# Mutations in a minibinder against 3-dehydroquinate dehydratase

Target, 3-dehydroquinate dehydratase: MMRAAVLHGPNLNRLGKRRPDKYGHATLADIERDIDDTAARIGVAVQHFQSNHEGSLIDWLHERQDALDLIVVNPAGLTPYGYSLLDALNDTGLPFAVVHISPFAAVDGRTREDIFAASATVYASGMGWRGYAHALEALTAKVTRTPAPGSDGLRERPQALDDTLT

Starting binder, 73 residues: MSKQEKIDRADKAIKKFLSVENLLNFESAKPGKEEEEAGVKAKVFKDRVEITHKEEFYTLIIKKSEEDIERAQ

The site comprises a target strand (Val122 to Ser125), its flanking residues, and a helix bearing Arg130, His134, Ala138 and Lys142, followed by Arg145. The binder pairs its fourth strand with the target strand and sets its first two helices against the helical region. All structures and binding effects here are computed estimates that await experimental testing.

Each round mutates the incumbent, the best design so far. Mutated residues belong to the binder, and all residues numbered above 100 belong to the target.

## Round 1: Leu24His

With Leu24His, the binder is predicted to bind more strongly than the starting design. Leucine, in the second helix, only rests against target Arg145. Histidine also hydrogen-bonds to that arginine and the Leu154 backbone, and reaches Arg155. A polar side chain may better suit these charged surroundings. This variant becomes the incumbent.

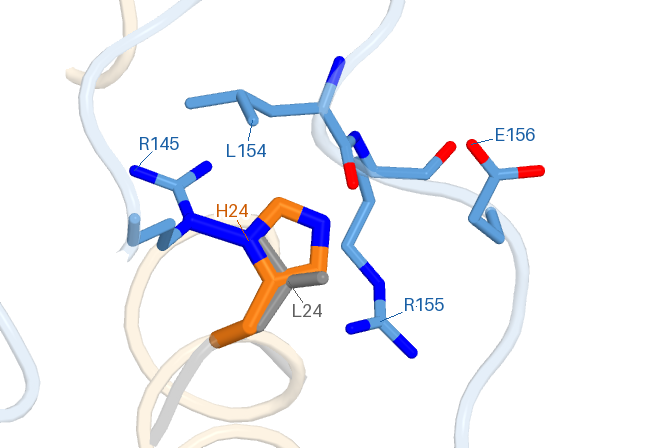
Leu24His near target Arg145, Leu154 and Arg155, with the old side chain gray, the new one orange and target residues blue. The close-ups each come from a single predicted structure, whose polar contacts are dashed; the text counts only contacts that most of the models share.

## Round 2: His24Leu, Thr59Glu, Leu60Phe

This variant is predicted to bind far less avidly than the incumbent. The reversion removes the His24 hydrogen bonds, while Glu59 preserves strand pairing. Leu60 contacts target Ala124 and Met127; phenylalanine adds Val122, His134, Ala135 and Ala138, but binder Asp8 loses its salt bridge to Arg130. The ring may crowd the interface, though its effect is not isolated.

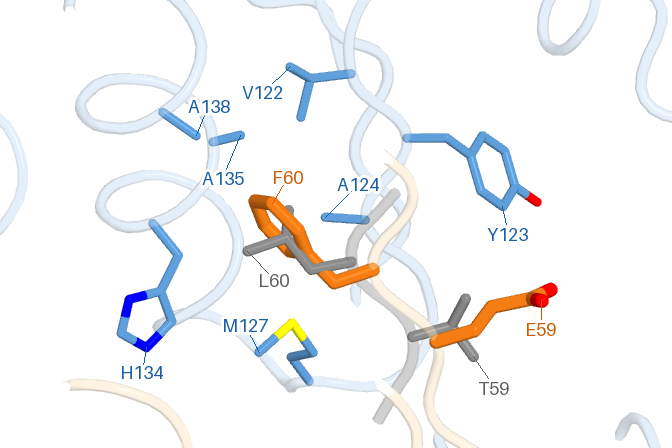
Leu60Phe and Thr59Glu with target Tyr123, Ala124, Met127 and His134.

## Round 3: His24Gln

In the modelled complex, His24Gln is roughly affinity-neutral, and His24 stays. Glutamine still lies against target Arg145 but lacks histidine's hydrogen bonds. Those bonds therefore seem dispensable, and polarity may be what distinguishes both residues from leucine.

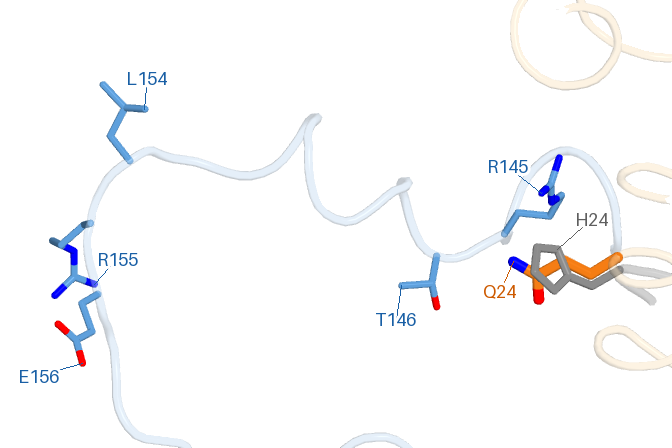
His24Gln beside target Arg145, Leu154 and Arg155.

## Round 4: Asn25Glu, Tyr58Arg, Lys63Ser

The variant is dropped, with much worse predicted binding. Lys63, on the fourth strand, hydrogen-bonds to the backbone of target Ala118 and Ala120 and lies along Ala120 and Thr121. The shorter serine keeps only its main-chain bonds, a plausible cause of the decline. However, Arg58, which retains tyrosine's contacts, and Glu25, which has no stable ones, may contribute.

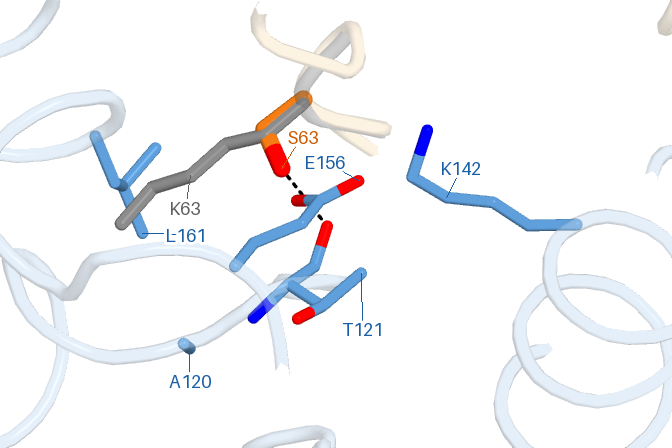
Lys63Ser with target Ala120, Thr121 and Lys142.

## Round 5: Asn22Leu, Leu60Ile, Lys63His

The computed effect of this combination is unfavorable. His63 touches target Thr121 but does not reproduce lysine's bonds to Ala118 and Ala120. Branched Ile60 trades Ala124 for His134, and position 22 has no lasting contact either way. Either strand mutation could account for the loss.

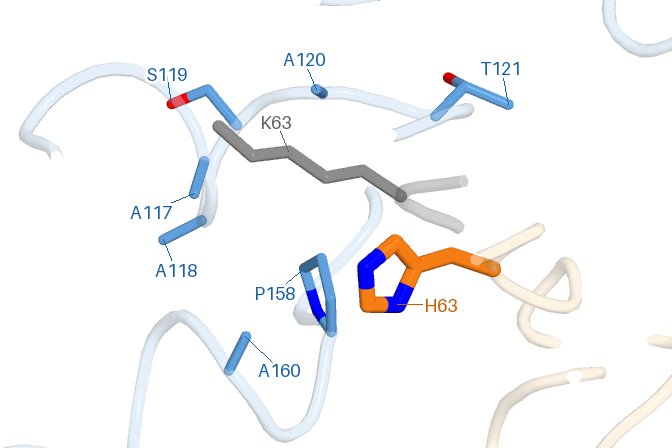
Lys63His beside target Ala118, Ala120 and Thr121.

## Round 6: Phe57Tyr, Ile61Phe

Of the incumbent and this variant, the better predicted binder is the incumbent, by a wide margin. Phe57 sits against target Pro103, which tyrosine only grazes. Phe61 keeps the pairing with Tyr123 and reaches Leu161, but the binder shifts and its Ile62 leaves Ala138. Added bulk on this strand may disturb the fit.

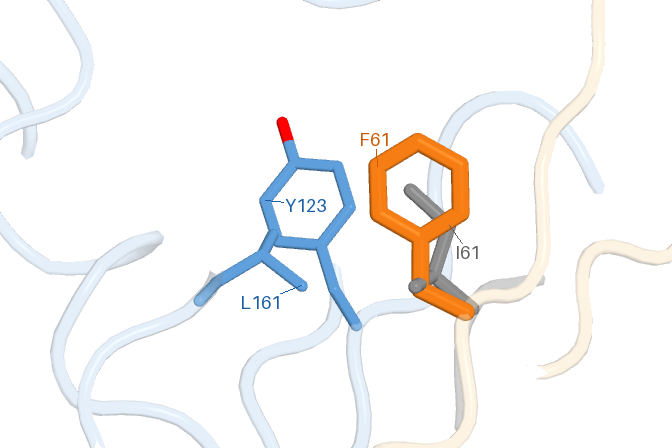
Ile61Phe with target Tyr123 and Leu161.

## Round 7: Asn22Leu, Lys63Glu, Glu67Ser

On evaluation, this binder is expected to bind more weakly than the incumbent. Positions 22 and 67 make no persistent target contact before or after. The Glu63 carboxylate cannot donate lysine's hydrogen bonds to the carbonyls of Ala118 and Ala120, which again suggests a role for the lysine.

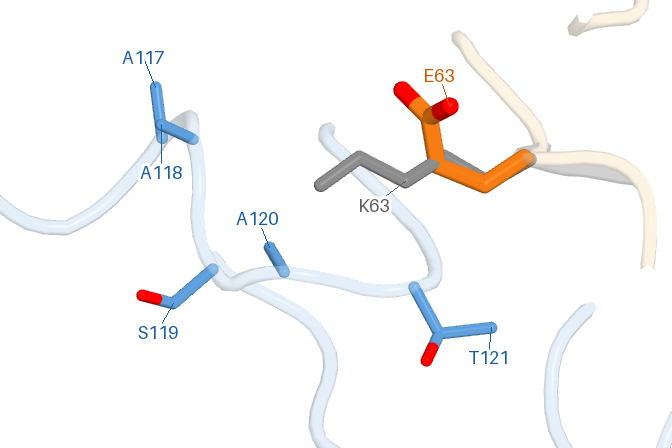
Lys63Glu near target Ala118, Ala120 and Thr121.

## Round 8: His24Tyr, Glu27Tyr, Lys63Tyr

The triple-tyrosine variant is predicted to bind less avidly than the incumbent. Tyr24 leaves target Arg145 for Ala148, and Tyr27 replaces salt bridges to Lys142 and Arg145 with packing. Tyr63 loses the bonds to Ala118, Ala120 and Lys142. With polar contacts lost at every mutated position, no single cause emerges.

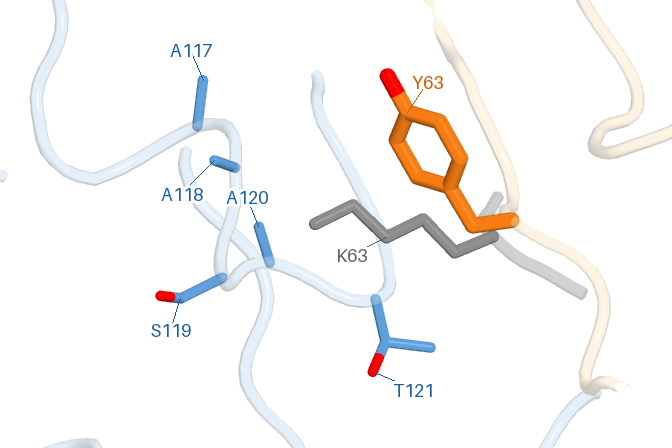
Lys63Tyr alongside target Ala117 to Thr121.

## Round 9: His24Gln, Arg71Lys, Ala72Val

In the modelled complex, these mutations reduce affinity. Gln24 again lacks histidine's hydrogen bonds, but it is neutral alone, which implicates the two third-helix mutations or the combination. Neither position 71 nor 72 holds a stable target contact, so the contacts leave the result unexplained.

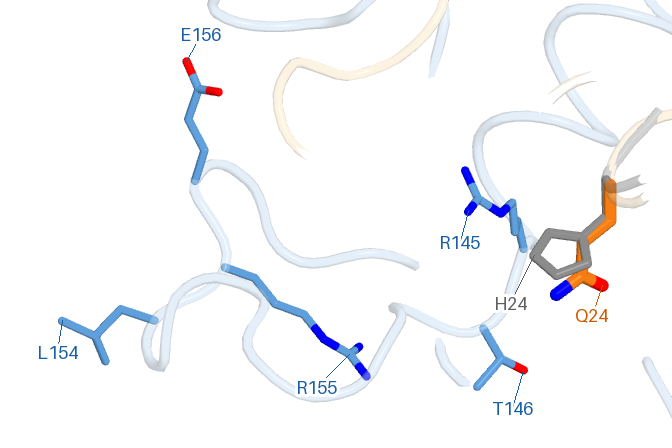
His24Gln with target Arg145, Leu154 and Arg155.

## Round 10: Lys15Arg, Glu27Leu

This pair is kept, with better predicted binding, and defines the new incumbent. Arg15, in the first helix, remains near the like-charged target Arg41 and loses lysine's contact with His134. Leu27 gives up the salt bridges to Lys142 and Arg145 and rests against Lys142, while binder Leu23 meets Ala141. Nonpolar packing by the second helix may outweigh the losses, which include the bridge from binder Asp11 to Arg130, but neither mutation is tested alone.

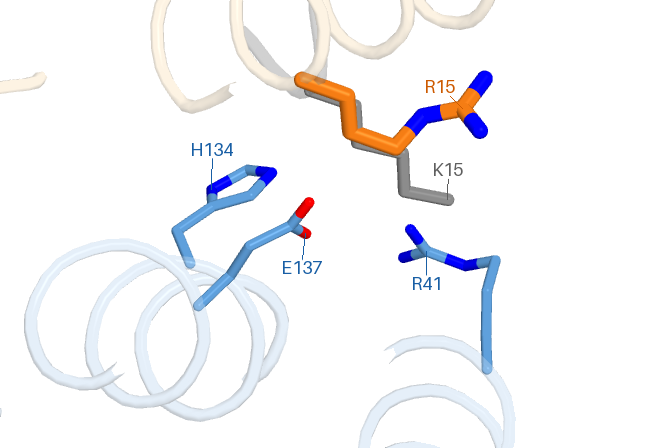
Lys15Arg near target Arg41, His134 and Glu137.

## Round 11: Arg71His

Arg71His has no appreciable computed effect and is not retained. Arginine has no steady partner in the incumbent, and histidine merely brushes target Leu154, consistent with a peripheral position.

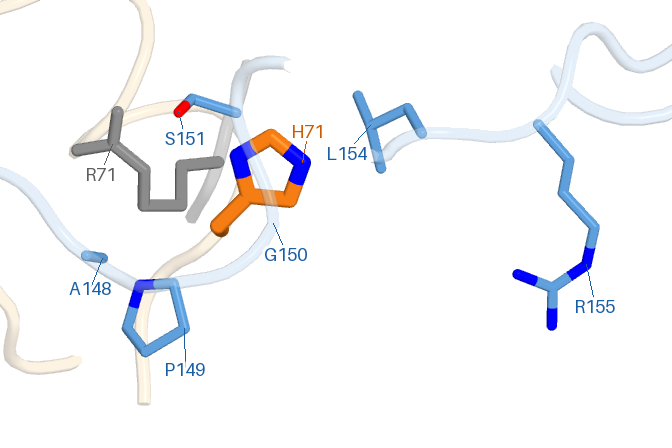
Arg71His near target Ala148, Ser151 and Leu154.

## Round 12: Leu18Ile, Val20Ala, Phe57Gly

Between the incumbent and this variant, the prediction favors the variant, and all three mutations carry forward. Ile18 covers the same target residues as leucine: His134, Glu137 and Ala138. Ala20 and Gly57 retain only glancing contact with Ala141 and Pro103, respectively, while binder Thr59 gains packing against Tyr123. Smaller side chains may let the binder settle, although the contacts do not clearly explain the gain.

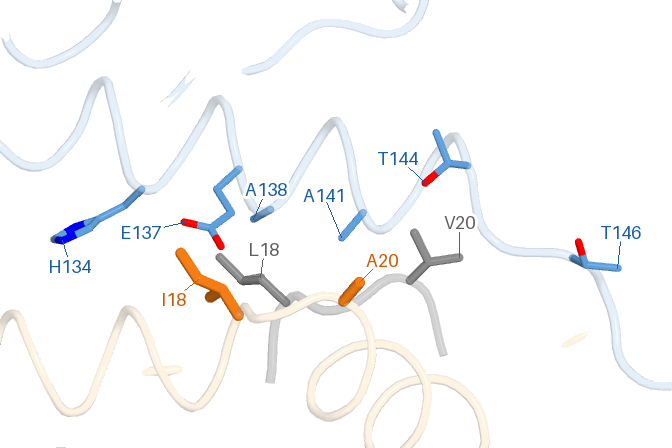
Leu18Ile and Val20Ala with target His134, Glu137, Ala138 and Ala141.

## Round 13: Asp11Arg, Ile18Phe, Tyr58Asn

This binder is computed to bind far more weakly than the incumbent. Binder Asp11 and Tyr58 both hydrogen-bond to target His134, and both bonds disappear. Arg11 also places a positive charge beside Arg130, Phe18 brings more bulk to isoleucine's patch, and the binder moves. Repulsion, lost bonds and crowding could all contribute.

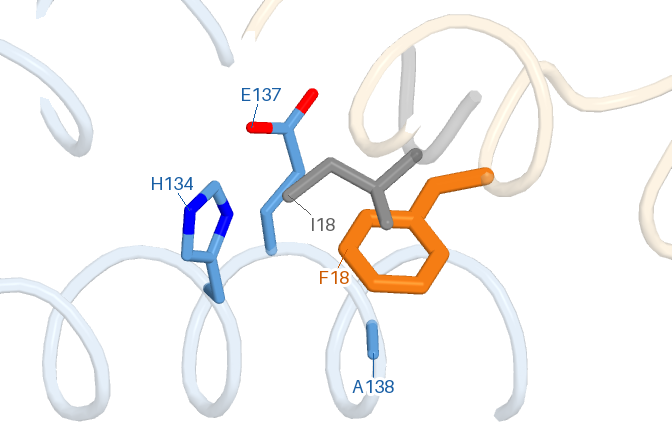
Ile18Phe beside target His134, Glu137 and Ala138.

## Round 14: Ser19Asp, Phe45Asn, Glu56Asp

This variant is expected to bind about as well as the incumbent, which stands. Loop residue 19 goes from skimming target Glu137 to placing a like charge near it, with no evident net cost. Position 45 does not engage the target, and loop residue 56 exchanges faint contact with Gly126 for Pro103 and Met127.

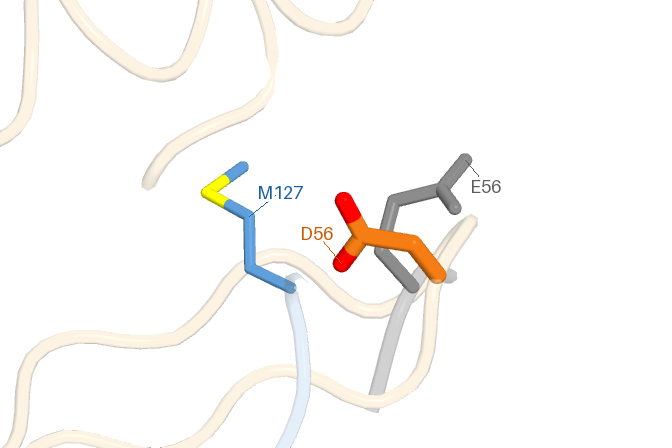
Glu56Asp near target Met127.

## Round 15: Leu27Phe, Glu66Ala

For the modelled complex, this pair is affinity-neutral and is not adopted. Phe27 lies against target Lys142 and Arg145 as leucine does in the incumbent, suggesting room for either hydrophobic residue. Position 66, in the third helix, has no stable contact in either form.

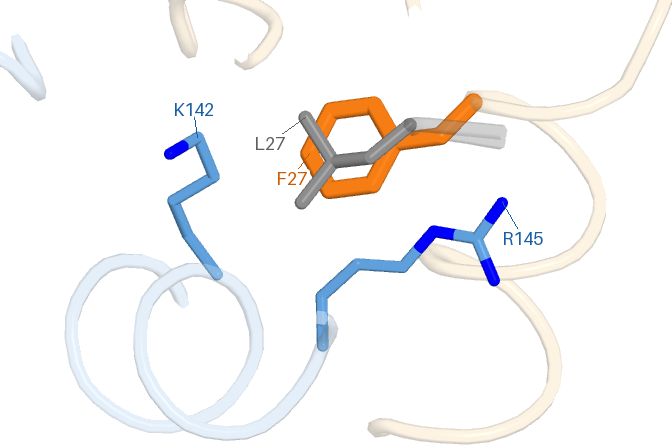
Leu27Phe with target Lys142 and Arg145.

## Round 16: Ser19Arg, Leu23Tyr

The variant is discarded, as predicted binding is much worse. Arg19, like serine, hardly meets target Glu137. Leu23, in the second helix, sits against Ala138, whereas tyrosine lies on Ala141 and Lys142, and binder Tyr58 loses its packing against His134. The ring may be too large for leucine's place, though Arg19 cannot be excluded.

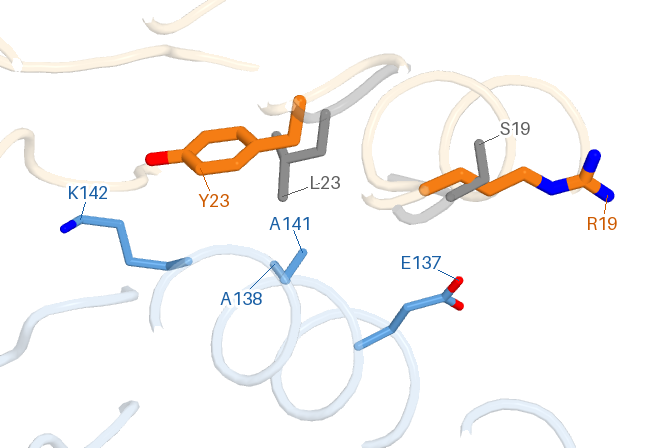
Leu23Tyr and Ser19Arg with target Glu137, Ala138, Ala141 and Lys142.

## Round 17: Glu66Ala

Glu66Ala alone has essentially no predicted effect, and the incumbent remains. Neither side chain contacts the target consistently, although binder Arg71 now reaches Ala148. This supports reading Leu27Phe in round 15 as neutral too.

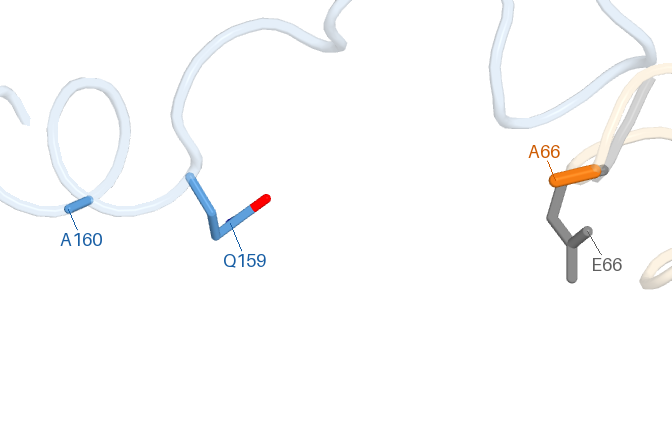
Glu66Ala with target Gln159 and Ala160.

## Overall best design

The round 12 variant ranks best: MSKQEKIDRADKAIRKFISAENLHNFLSAKPGKEEEEAGVKAKVFKDRVEITHKEEGYTLIIKKSEEDIERAQ

It carries Lys15Arg, Leu18Ile, Val20Ala, Leu24His, Glu27Leu and Phe57Gly. Its interface is modelled with confidence, and its predicted binding is far better than that of the starting design.

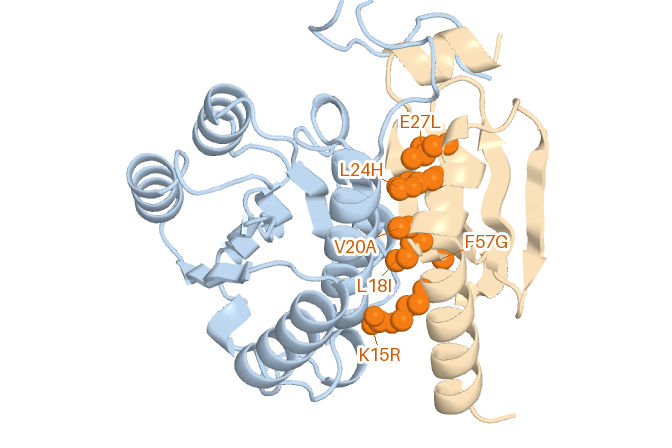
The final complex, with the target pale blue, the binder pale orange and side chains that differ from the start as orange spheres.

## What the target wants from a binder

The predictions favor a binder strand whose residues 59, 61 and 63 pair with target Ser125, Tyr123 and Thr121. Aliphatic Leu60, Ile61 and Ile62 supply packing, and Lys63 reaches the target's backbone carbonyls. Every variant replacing that lysine fares worse, although each carries other mutations.

Against the target helix, the favored binder has Asp8 and Asp11 near Arg130, hydrogen bonds from Asp11 and Tyr58 to His134, and aliphatic residues at 14, 18 and 23. Position 24 suits histidine or glutamine, and position 27 leucine or phenylalanine. Small residues suffice at 20 and 57, and position 66 tolerates alanine.

The predictions argue against a positive charge at binder position 11 and aromatic rings at 18, 23, 60 and 61, though these warnings rest on combined mutations. On this surface, a larger side chain that touches more of the target does not necessarily improve predicted binding.